# A nanobody against an actinomycete ATP-binding cassette domain

The surface covered by this nanobody was a largely helical face of an ATP-binding cassette domain-containing protein from Actinomycetes. Small and aliphatic side chains formed a hydrophobic patch there, bordered by polar and charged residues. Every structure and binding effect described here was computed, and none was measured.

Target sequence: MRLDRPGGGVLLSGGQLSRHSGEFIAVVGASGSGKSTLLRALAGLHPPREGSVHLDARPLSDTAADRDSLTLRRIQYIGQNPRDELNPAHRATGIVSRPLRTFTGLPRAAARQAALGALASLGLDPEAARRRPGGLSGGQRQRVALARAVAARPGILLADEVTSALDAETAAALLDVLDGLRADGLAVLMATHDPDVAARADRVLRLDAGALVPLPTPDQPEGTR

Starting nanobody: QVQLQESGGGLVQPGGSLRLSCAASGRISSDDAMSWFRQAPGKEREFVATALWSGGSAFYADSVQGRFTVSRDNAKNTVYLQMNSLKPEDTAVYYCAIINLFRLRSGGVYWGQGTQVTVSS

Predicted complex (target, then binder):
Amino acid sequence: MRLDRPGGGVLLSGGQLSRHSGEFIAVVGASGSGKSTLLRALAGLHPPREGSVHLDARPLSDTAADRDSLTLRRIQYIGQNPRDELNPAHRATGIVSRPLRTFTGLPRAAARQAALGALASLGLDPEAARRRPGGLSGGQRQRVALARAVAARPGILLADEVTSALDAETAAALLDVLDGLRADGLAVLMATHDPDVAARADRVLRLDAGALVPLPTPDQPEGTR
Amino acid sequence: QVQLQESGGGLVQPGGSLRLSCAASGRISSDDAMSWFRQAPGKEREFVATALWSGGSAFYADSVQGRFTVSRDNAKNTVYLQMNSLKPEDTAVYYCAIINLFRLRSGGVYWGQGTQVTVSS
Repeated sequence: MRLDRPGGGVLLSGGQLSRHSGEFIAVVGASGSGKSTLLRALAGLHPPREGSVHLDARPLSDTAADRDSLTLRRIQYIGQNPRDELNPAHRATGIVSRPLRTFTGLPRAAARQAALGALASLGLDPEAARRRPGGLSGGQRQRVALARAVAARPGILLADEVTSALDAETAAALLDVLDGLRADGLAVLMATHDPDVAARADRVLRLDAGALVPLPTPDQPEGTR
Repeated sequence: QVQLQESGGGLVQPGGSLRLSCAASGRISSDDAMSWFRQAPGKEREFVATALWSGGSAFYADSVQGRFTVSRDNAKNTVYLQMNSLKPEDTAVYYCAIINLFRLRSGGVYWGQGTQVTVSS
């Protein structure tokens, strides 16, 4: 895969990344190293100059919208700022239930109930879950963004600095929720500059000088997952 | 994995009552949405009722509001649908489902096998 920097030059030249079911891969690197561009390319939001993104060893095909819907469901992206990503006119339950209805065809009431359950499992009580984003804390908005992404039934979650604006306790709680989803098969690729977040990953890759370089995962306590 | 088994269907006269049961084998989370759907001959499967396993408000289709009630027995891992004031248009196969966004292996929905309810004079 090859990605160009905005404004010219080469950001990534010759890279391959594969995932395992339930795997957490952290991508680290200096600010401006291109972590967000890499994640956006994998999500189909920034086309690579060369190469392609494969899902289950298959390239994207020219098939009808049904395959496009499947591609959208399989890979989900969460950006760094959930305020910019959440429709301010919609309640949190609506934000979560909409992708669920789109991808599963569930009736409105069933999808709404599933959204309430998802948000409750992330620590939003039913009253908070019925608010619009303007009535939620930053940590609550991030949990809504996560629930929205999971509502699309992904196999892969691409998370771009999703803990960077959270305090340590809230960030740890979000990562604990992701650990639970990984046990059920969700693969996670997360861009982060936080060494404590990277230490929870199964693999750490550094984006450096246009290449993904594996980093060793030194002795970690077994309880820091 | 969760497996769901419905029971309690049968033939009933208009105006009668029937109680459906849905027994789950396997783990049920507090955030599972326990739902009932039905499918009449020649029609698409439609929503009937839903409630969280943890409790709280239940939601009903307009066509059954005030006549049907969802309840659960945590000790028996069972959800119930009490159907009162039954009408011929309630005739359908009734399906129990667990809906949970975080159950990725099943696509977020586990279905039962269905139980027939027939309302006929």

Numbering runs sequentially along each chain rather than following an antibody scheme. Mutations always refer to the binder, and the template means the best design so far.

## The hydrophobic patch and the Q113 helix

The first mutant, L101Y, replaced a CDR3 leucine that rested against target L100, A118 and A151. In the prediction, it weakened binding. No reliable pose emerged, so crowding by the larger, more polar tyrosine was only a possible explanation.

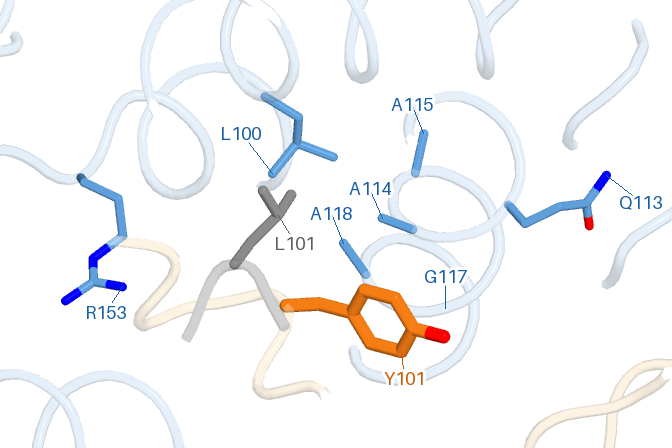
L101Y near target L100, A118 and R153, with the old side chain gray, the new one orange and target residues blue. Only one of the repeated predictions is pictured each time, with dashes for its possible hydrogen bonds; a bond that most other predictions lack is treated as absent in the text.

F59D and G107D came together. Binder F59 had lain against target R112 and Q113, while G107 grazed target R153. Predicted binding improved greatly, and this mutant became the template. D59 formed a salt bridge with target R112 and a hydrogen bond with Q113, whereas D107 made only glancing contacts. An acid plausibly suited this polar edge, although neither mutation was tested alone.

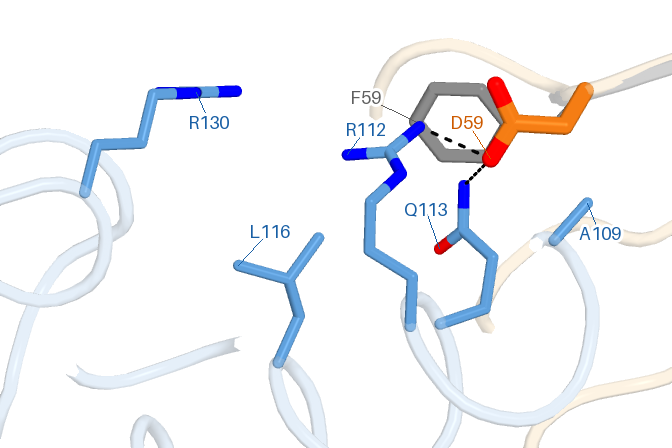
F59D beside target R112, Q113 and R130.

L52F enlarged a CDR2 residue touching target Q113, L116 and G117. It raised the predicted affinity and was carried forward. The ring kept the latter two contacts, framework F37 and F47 gained contacts along the same helix, and binder D31 and A33 lost theirs. The benefit may have come from this reseating.

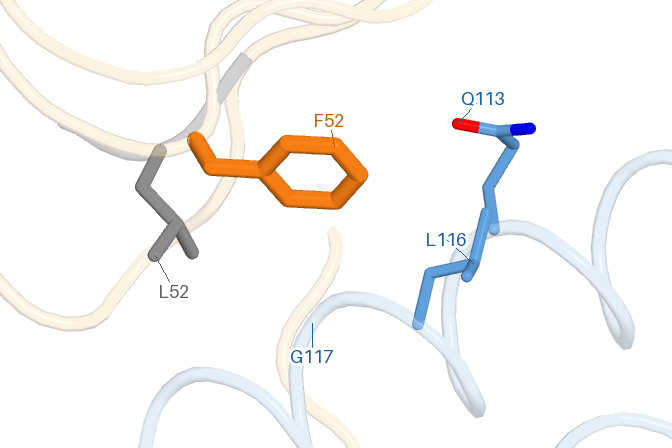
L52F near target Q113, L116 and G117, with the old binder laid onto the new pose.

F52N and F102G changed that ring and another, which sat among target A118, L122, V150, V177 and L181. All told, the mutant was predicted to bind far more weakly. It had no dependable pose. Removing two large hydrophobic side chains probably cost too much buried surface, though their shares could not be separated.

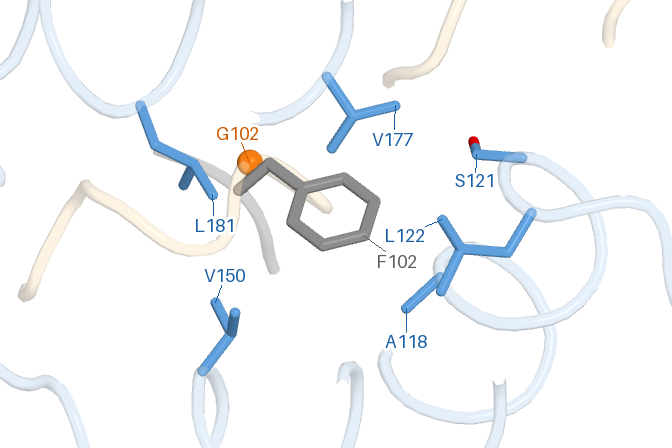
F102G near target L122, V150 and L181, with the mutant laid onto the earlier design's pose.

## CDR3 beside target R153

S106F altered a serine whose backbone hydrogen-bonded to target R153. Modelled binding got much worse. That bond survived, but the ring found no partner, and binder L104 and D107 lost contact with target L181 and T104, respectively. The added bulk may have disturbed the loop.

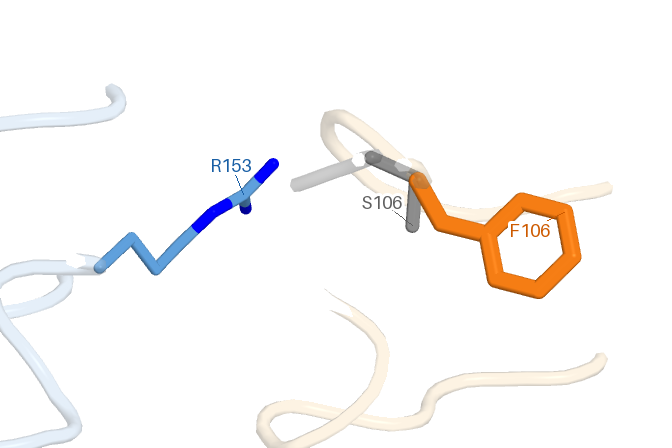
S106F beside target R153.

L101Y returned, paired with D107E. The leucine had occupied the hydrophobic patch, and the aspartate had touched target T104. The pair appeared strongly detrimental to predicted binding. Y101 hydrogen-bonded to target G117 and S121 but no longer reached L100 or A151, and E107 merely brushed target R153. The new polar bonds apparently did not repay the lost packing.

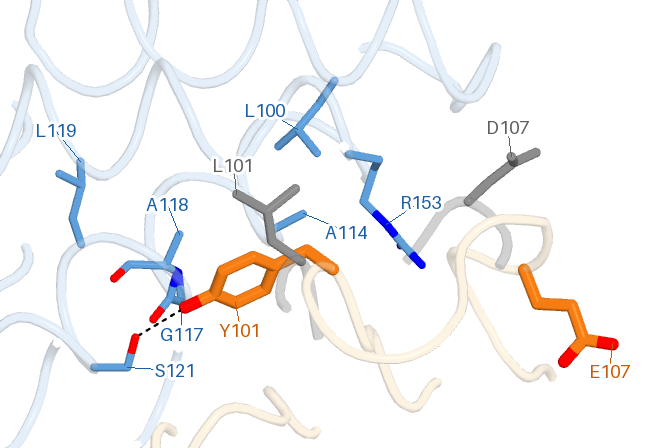
L101Y and D107E near target G117, S121 and R153.

I99P and D107N replaced an isoleucine against target Q113 and A114 and the same aspartate. With both introduced, computed binding improved, giving a new template. P99 kept those contacts, N107 touched target T104 and L106, and binder R27 gained a salt bridge to target D184. Proline may have stiffened the loop, or a neutral amide may have better suited its uncharged neighbours.

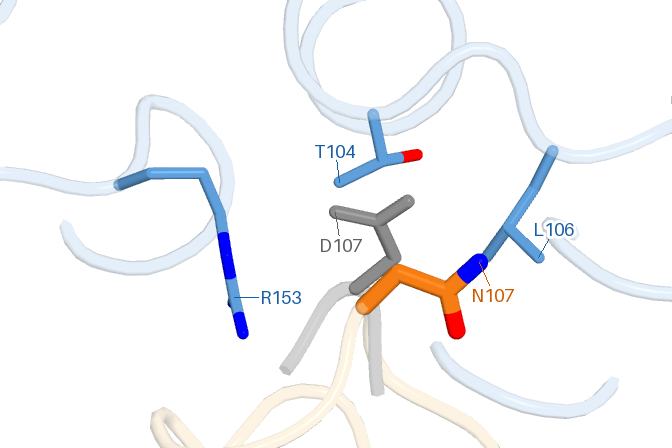
D107N beside target T104, L106 and R153.

## The P126 rim and the hydrophobic patch

S57F and F102M changed a serine touching target P126 and the phenylalanine in the patch. Predicted binding deteriorated. F57 added target D125, while M102 reached target L146 but lost V177. Flexible methionine may have filled the site less well, or the new ring may have suited the acidic rim poorly.

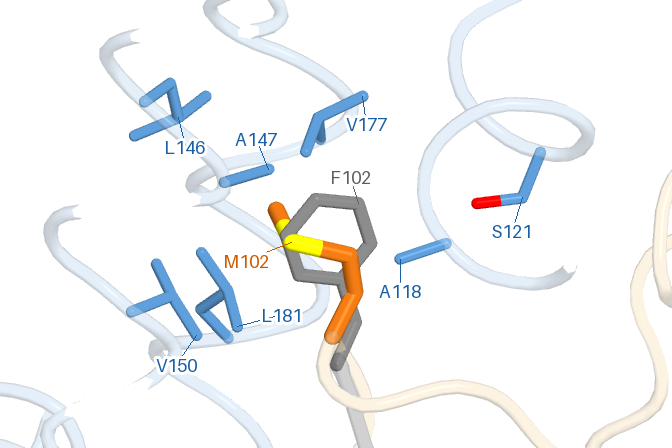
F102M among target L146, V150, V177 and L181.

S57W came with G108I, at a glycine that had skimmed target A114 and R153. Together they lowered the expected affinity. W57 spread over target A120 and L124 to P126, and I108 met target L100, T104, L106 and R153. However, binder L101 lost its packing and backbone hydrogen bond with target A114, suggesting that peripheral bulk had displaced the loop.

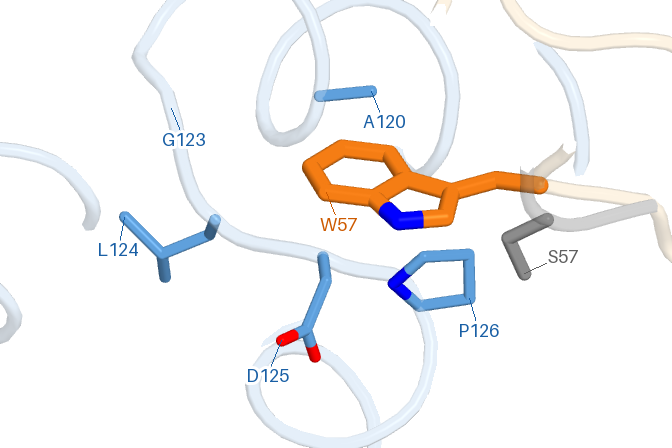
S57W beside target A120, D125 and P126.

L101F replaced the leucine, now nestled among target L100, A114, A115, A118, V150 and A151. This mutant was computed to bind far more weakly. The ring reached target V96 and A147, but backbone hydrogen bonds from binder residue 101 to target A114 and from binder R103 to target R153 disappeared. Since tyrosine had also fared poorly, aromatic shape seemed a likelier problem than polarity.

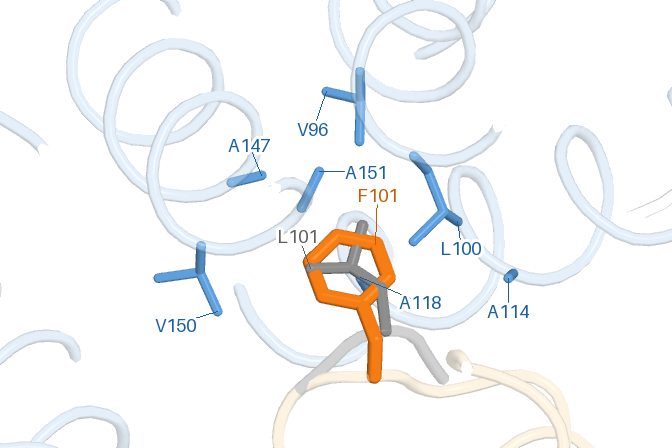
L101F among target V96, L100, A114 and A147.

## The flanks near target L106 and D184

V109F enlarged a valine resting on target L106. Predicted binding became much worse. The ring added target T104, but the pose shifted: binder F37 left target A109 and A110, and binder R27 lost its salt bridge. The ring probably needed more room than the original pose allowed.

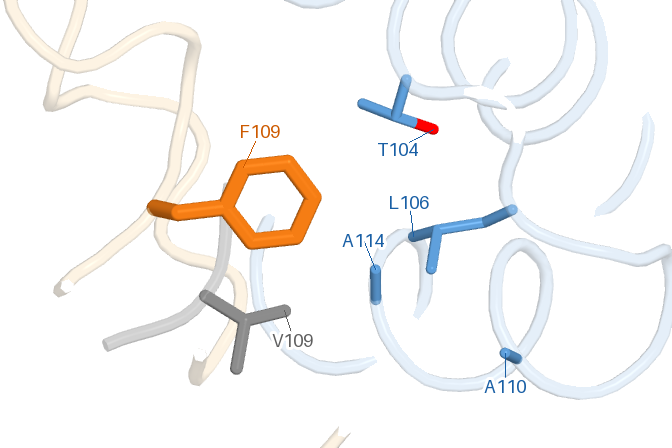
V109F near target T104, L106 and A110.

D59F and P99I restored two starting residues. Binder D59 had bonded to target Q113 and, by now, R130, while P99 touched target Q113 and A114. The double reversion appeared detrimental to modelled binding. The pose moved, with F59 on target A109, A110 and Q113 and I99 on target T104 and L106. This suggested that at least one of the replaced residues helped position the binder.

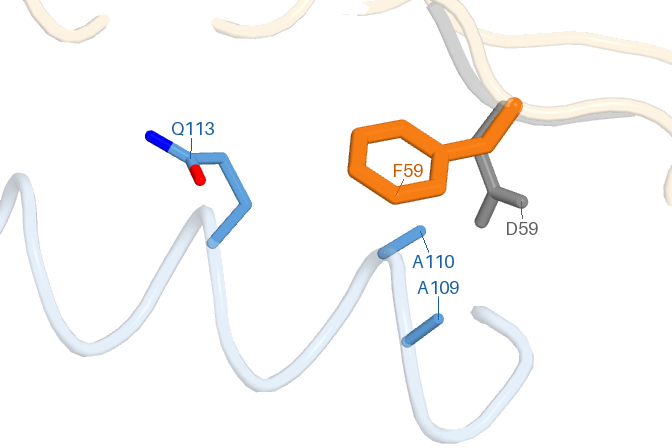
D59F near target A109, A110 and Q113, with the old binder laid onto the new pose.

R27L and G108D changed the arginine bonded to target D184 and the G180 backbone, and the glycine near target A114. Their introduction sharply weakened predicted binding. Neither new residue held a steady contact, and binder L101 lost its backbone bond to target A114. Both the missing salt bridge and a disturbed CDR3 could have contributed.

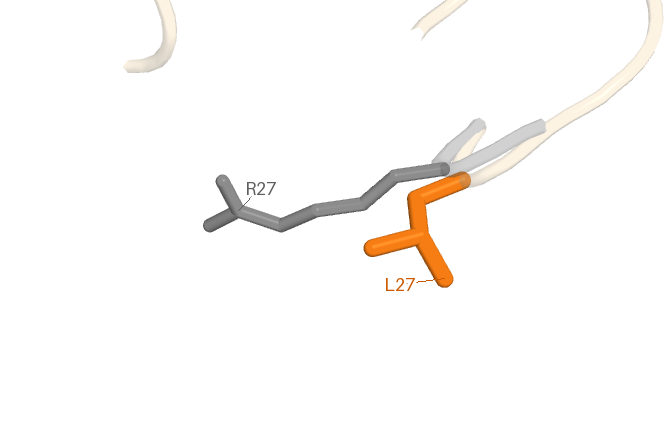
R27L, with the old binder laid onto the new pose and no target residue close enough to be drawn.

N100V replaced an asparagine lying against target A118. Computed binding deteriorated. The valine only grazed target R153, and binder L101 again lost its bond to target A114. A β-branched side chain may have disfavored the local backbone shape.

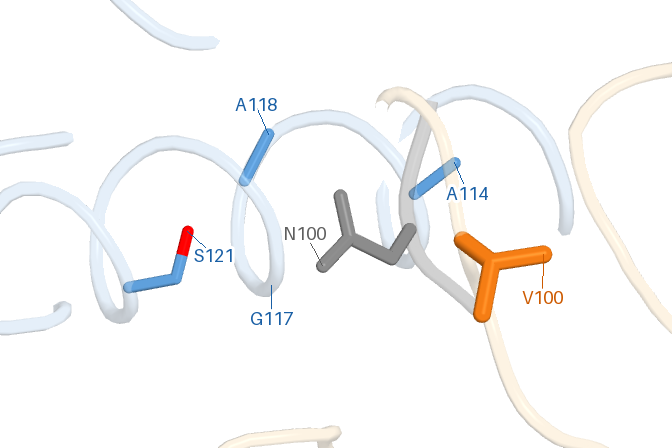
N100V near target A114, G117 and A118.

R27L was next paired with N107F, removing the salt bridge to target D184 and the amide against target T104 and L106. This cut the predicted affinity substantially. L27 had no lasting partner, and F107 met target L100, T104 and R153, while the backbone bond to target A114 broke. Both R27L mutants had fared poorly, implicating the arginine without isolating it.

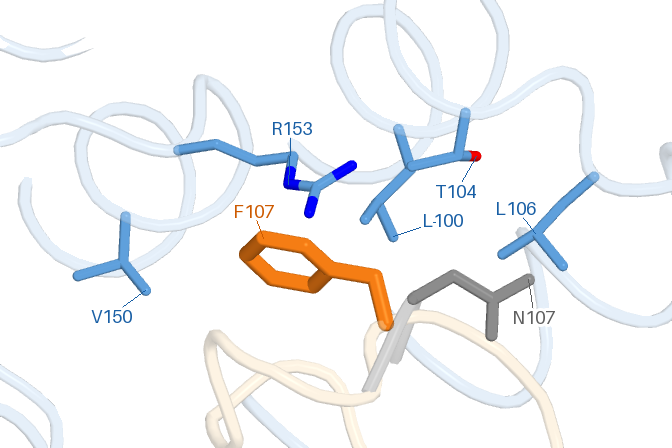
N107F near target L100, T104 and R153.

## CDR2's edge and the base of CDR3

S57T added a methyl group to the serine on target P126. All told, the mutant was expected to bind about as before, and the template was unchanged. Threonine kept the same contact, so the methyl apparently had little to do.

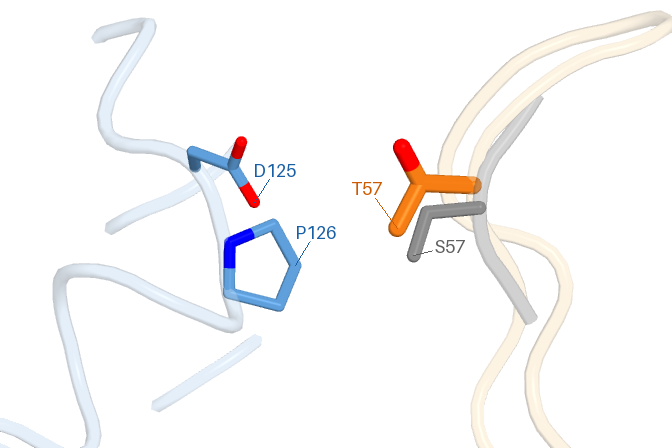
S57T beside target D125 and P126.

G108D and V109D replaced the glycine near target A114 and R153 and the valine on target L106. Here, predicted binding got far worse. No trustworthy pose was found, but two adjacent charges would plausibly be costly beside this largely nonpolar surface.

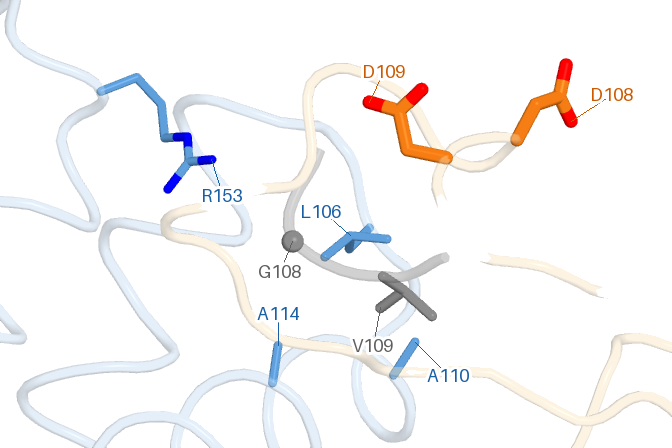
G108D and V109D near target L106, A114 and R153, with the mutant laid onto the earlier design's pose.

## What this target wants from a binder

The best design carried L52F, F59D, I99P and G107N. Its interface was modelled with confidence, and it was predicted to bind far better than the starting nanobody.

Final nanobody: QVQLQESGGGLVQPGGSLRLSCAASGRISSDDAMSWFRQAPGKEREFVATAFWSGGSADYADSVQGRFTVSRDNAKNTVYLQMNSLKPEDTAVYYCAIPNLFRLRSNGVYWGQGTQVTVSS

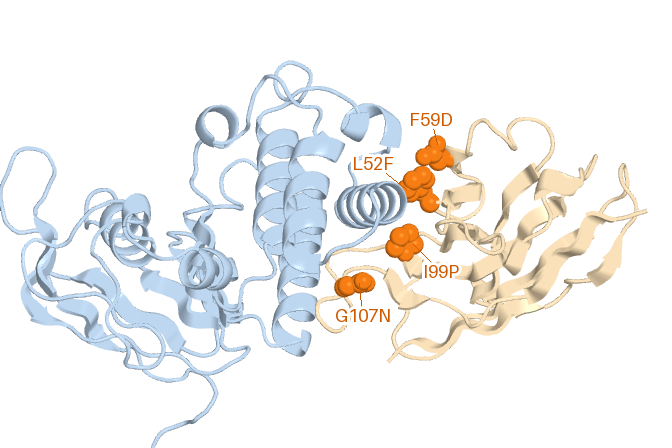
The whole final complex, with the target pale blue, the binder pale orange and side chains that differ from the start as orange spheres.

The predictions favored a closely fitted CDR3, with binder L101 and F102 in the hydrophobic patch and backbone hydrogen bonds to target A114 and R153. Around that core they favored phenylalanine at binder position 52, asparagine at 100, serine at 106 and valine at 109. With less certainty, because these were changed only in pairs, they favored aspartate at 59 facing target Q113 and nearby arginines, arginine at 27 facing target D184, proline at 99, asparagine at 107 and glycine at 108. Serine and threonine served about equally at 57.

The predictions argued against aromatic rings at binder positions 101, 106 and 109 and, more tentatively, against bulk at 57 or acids at 108 and 109. Extra peripheral contacts generally did not pay when they came at the expense of CDR3's backbone hydrogen bonds.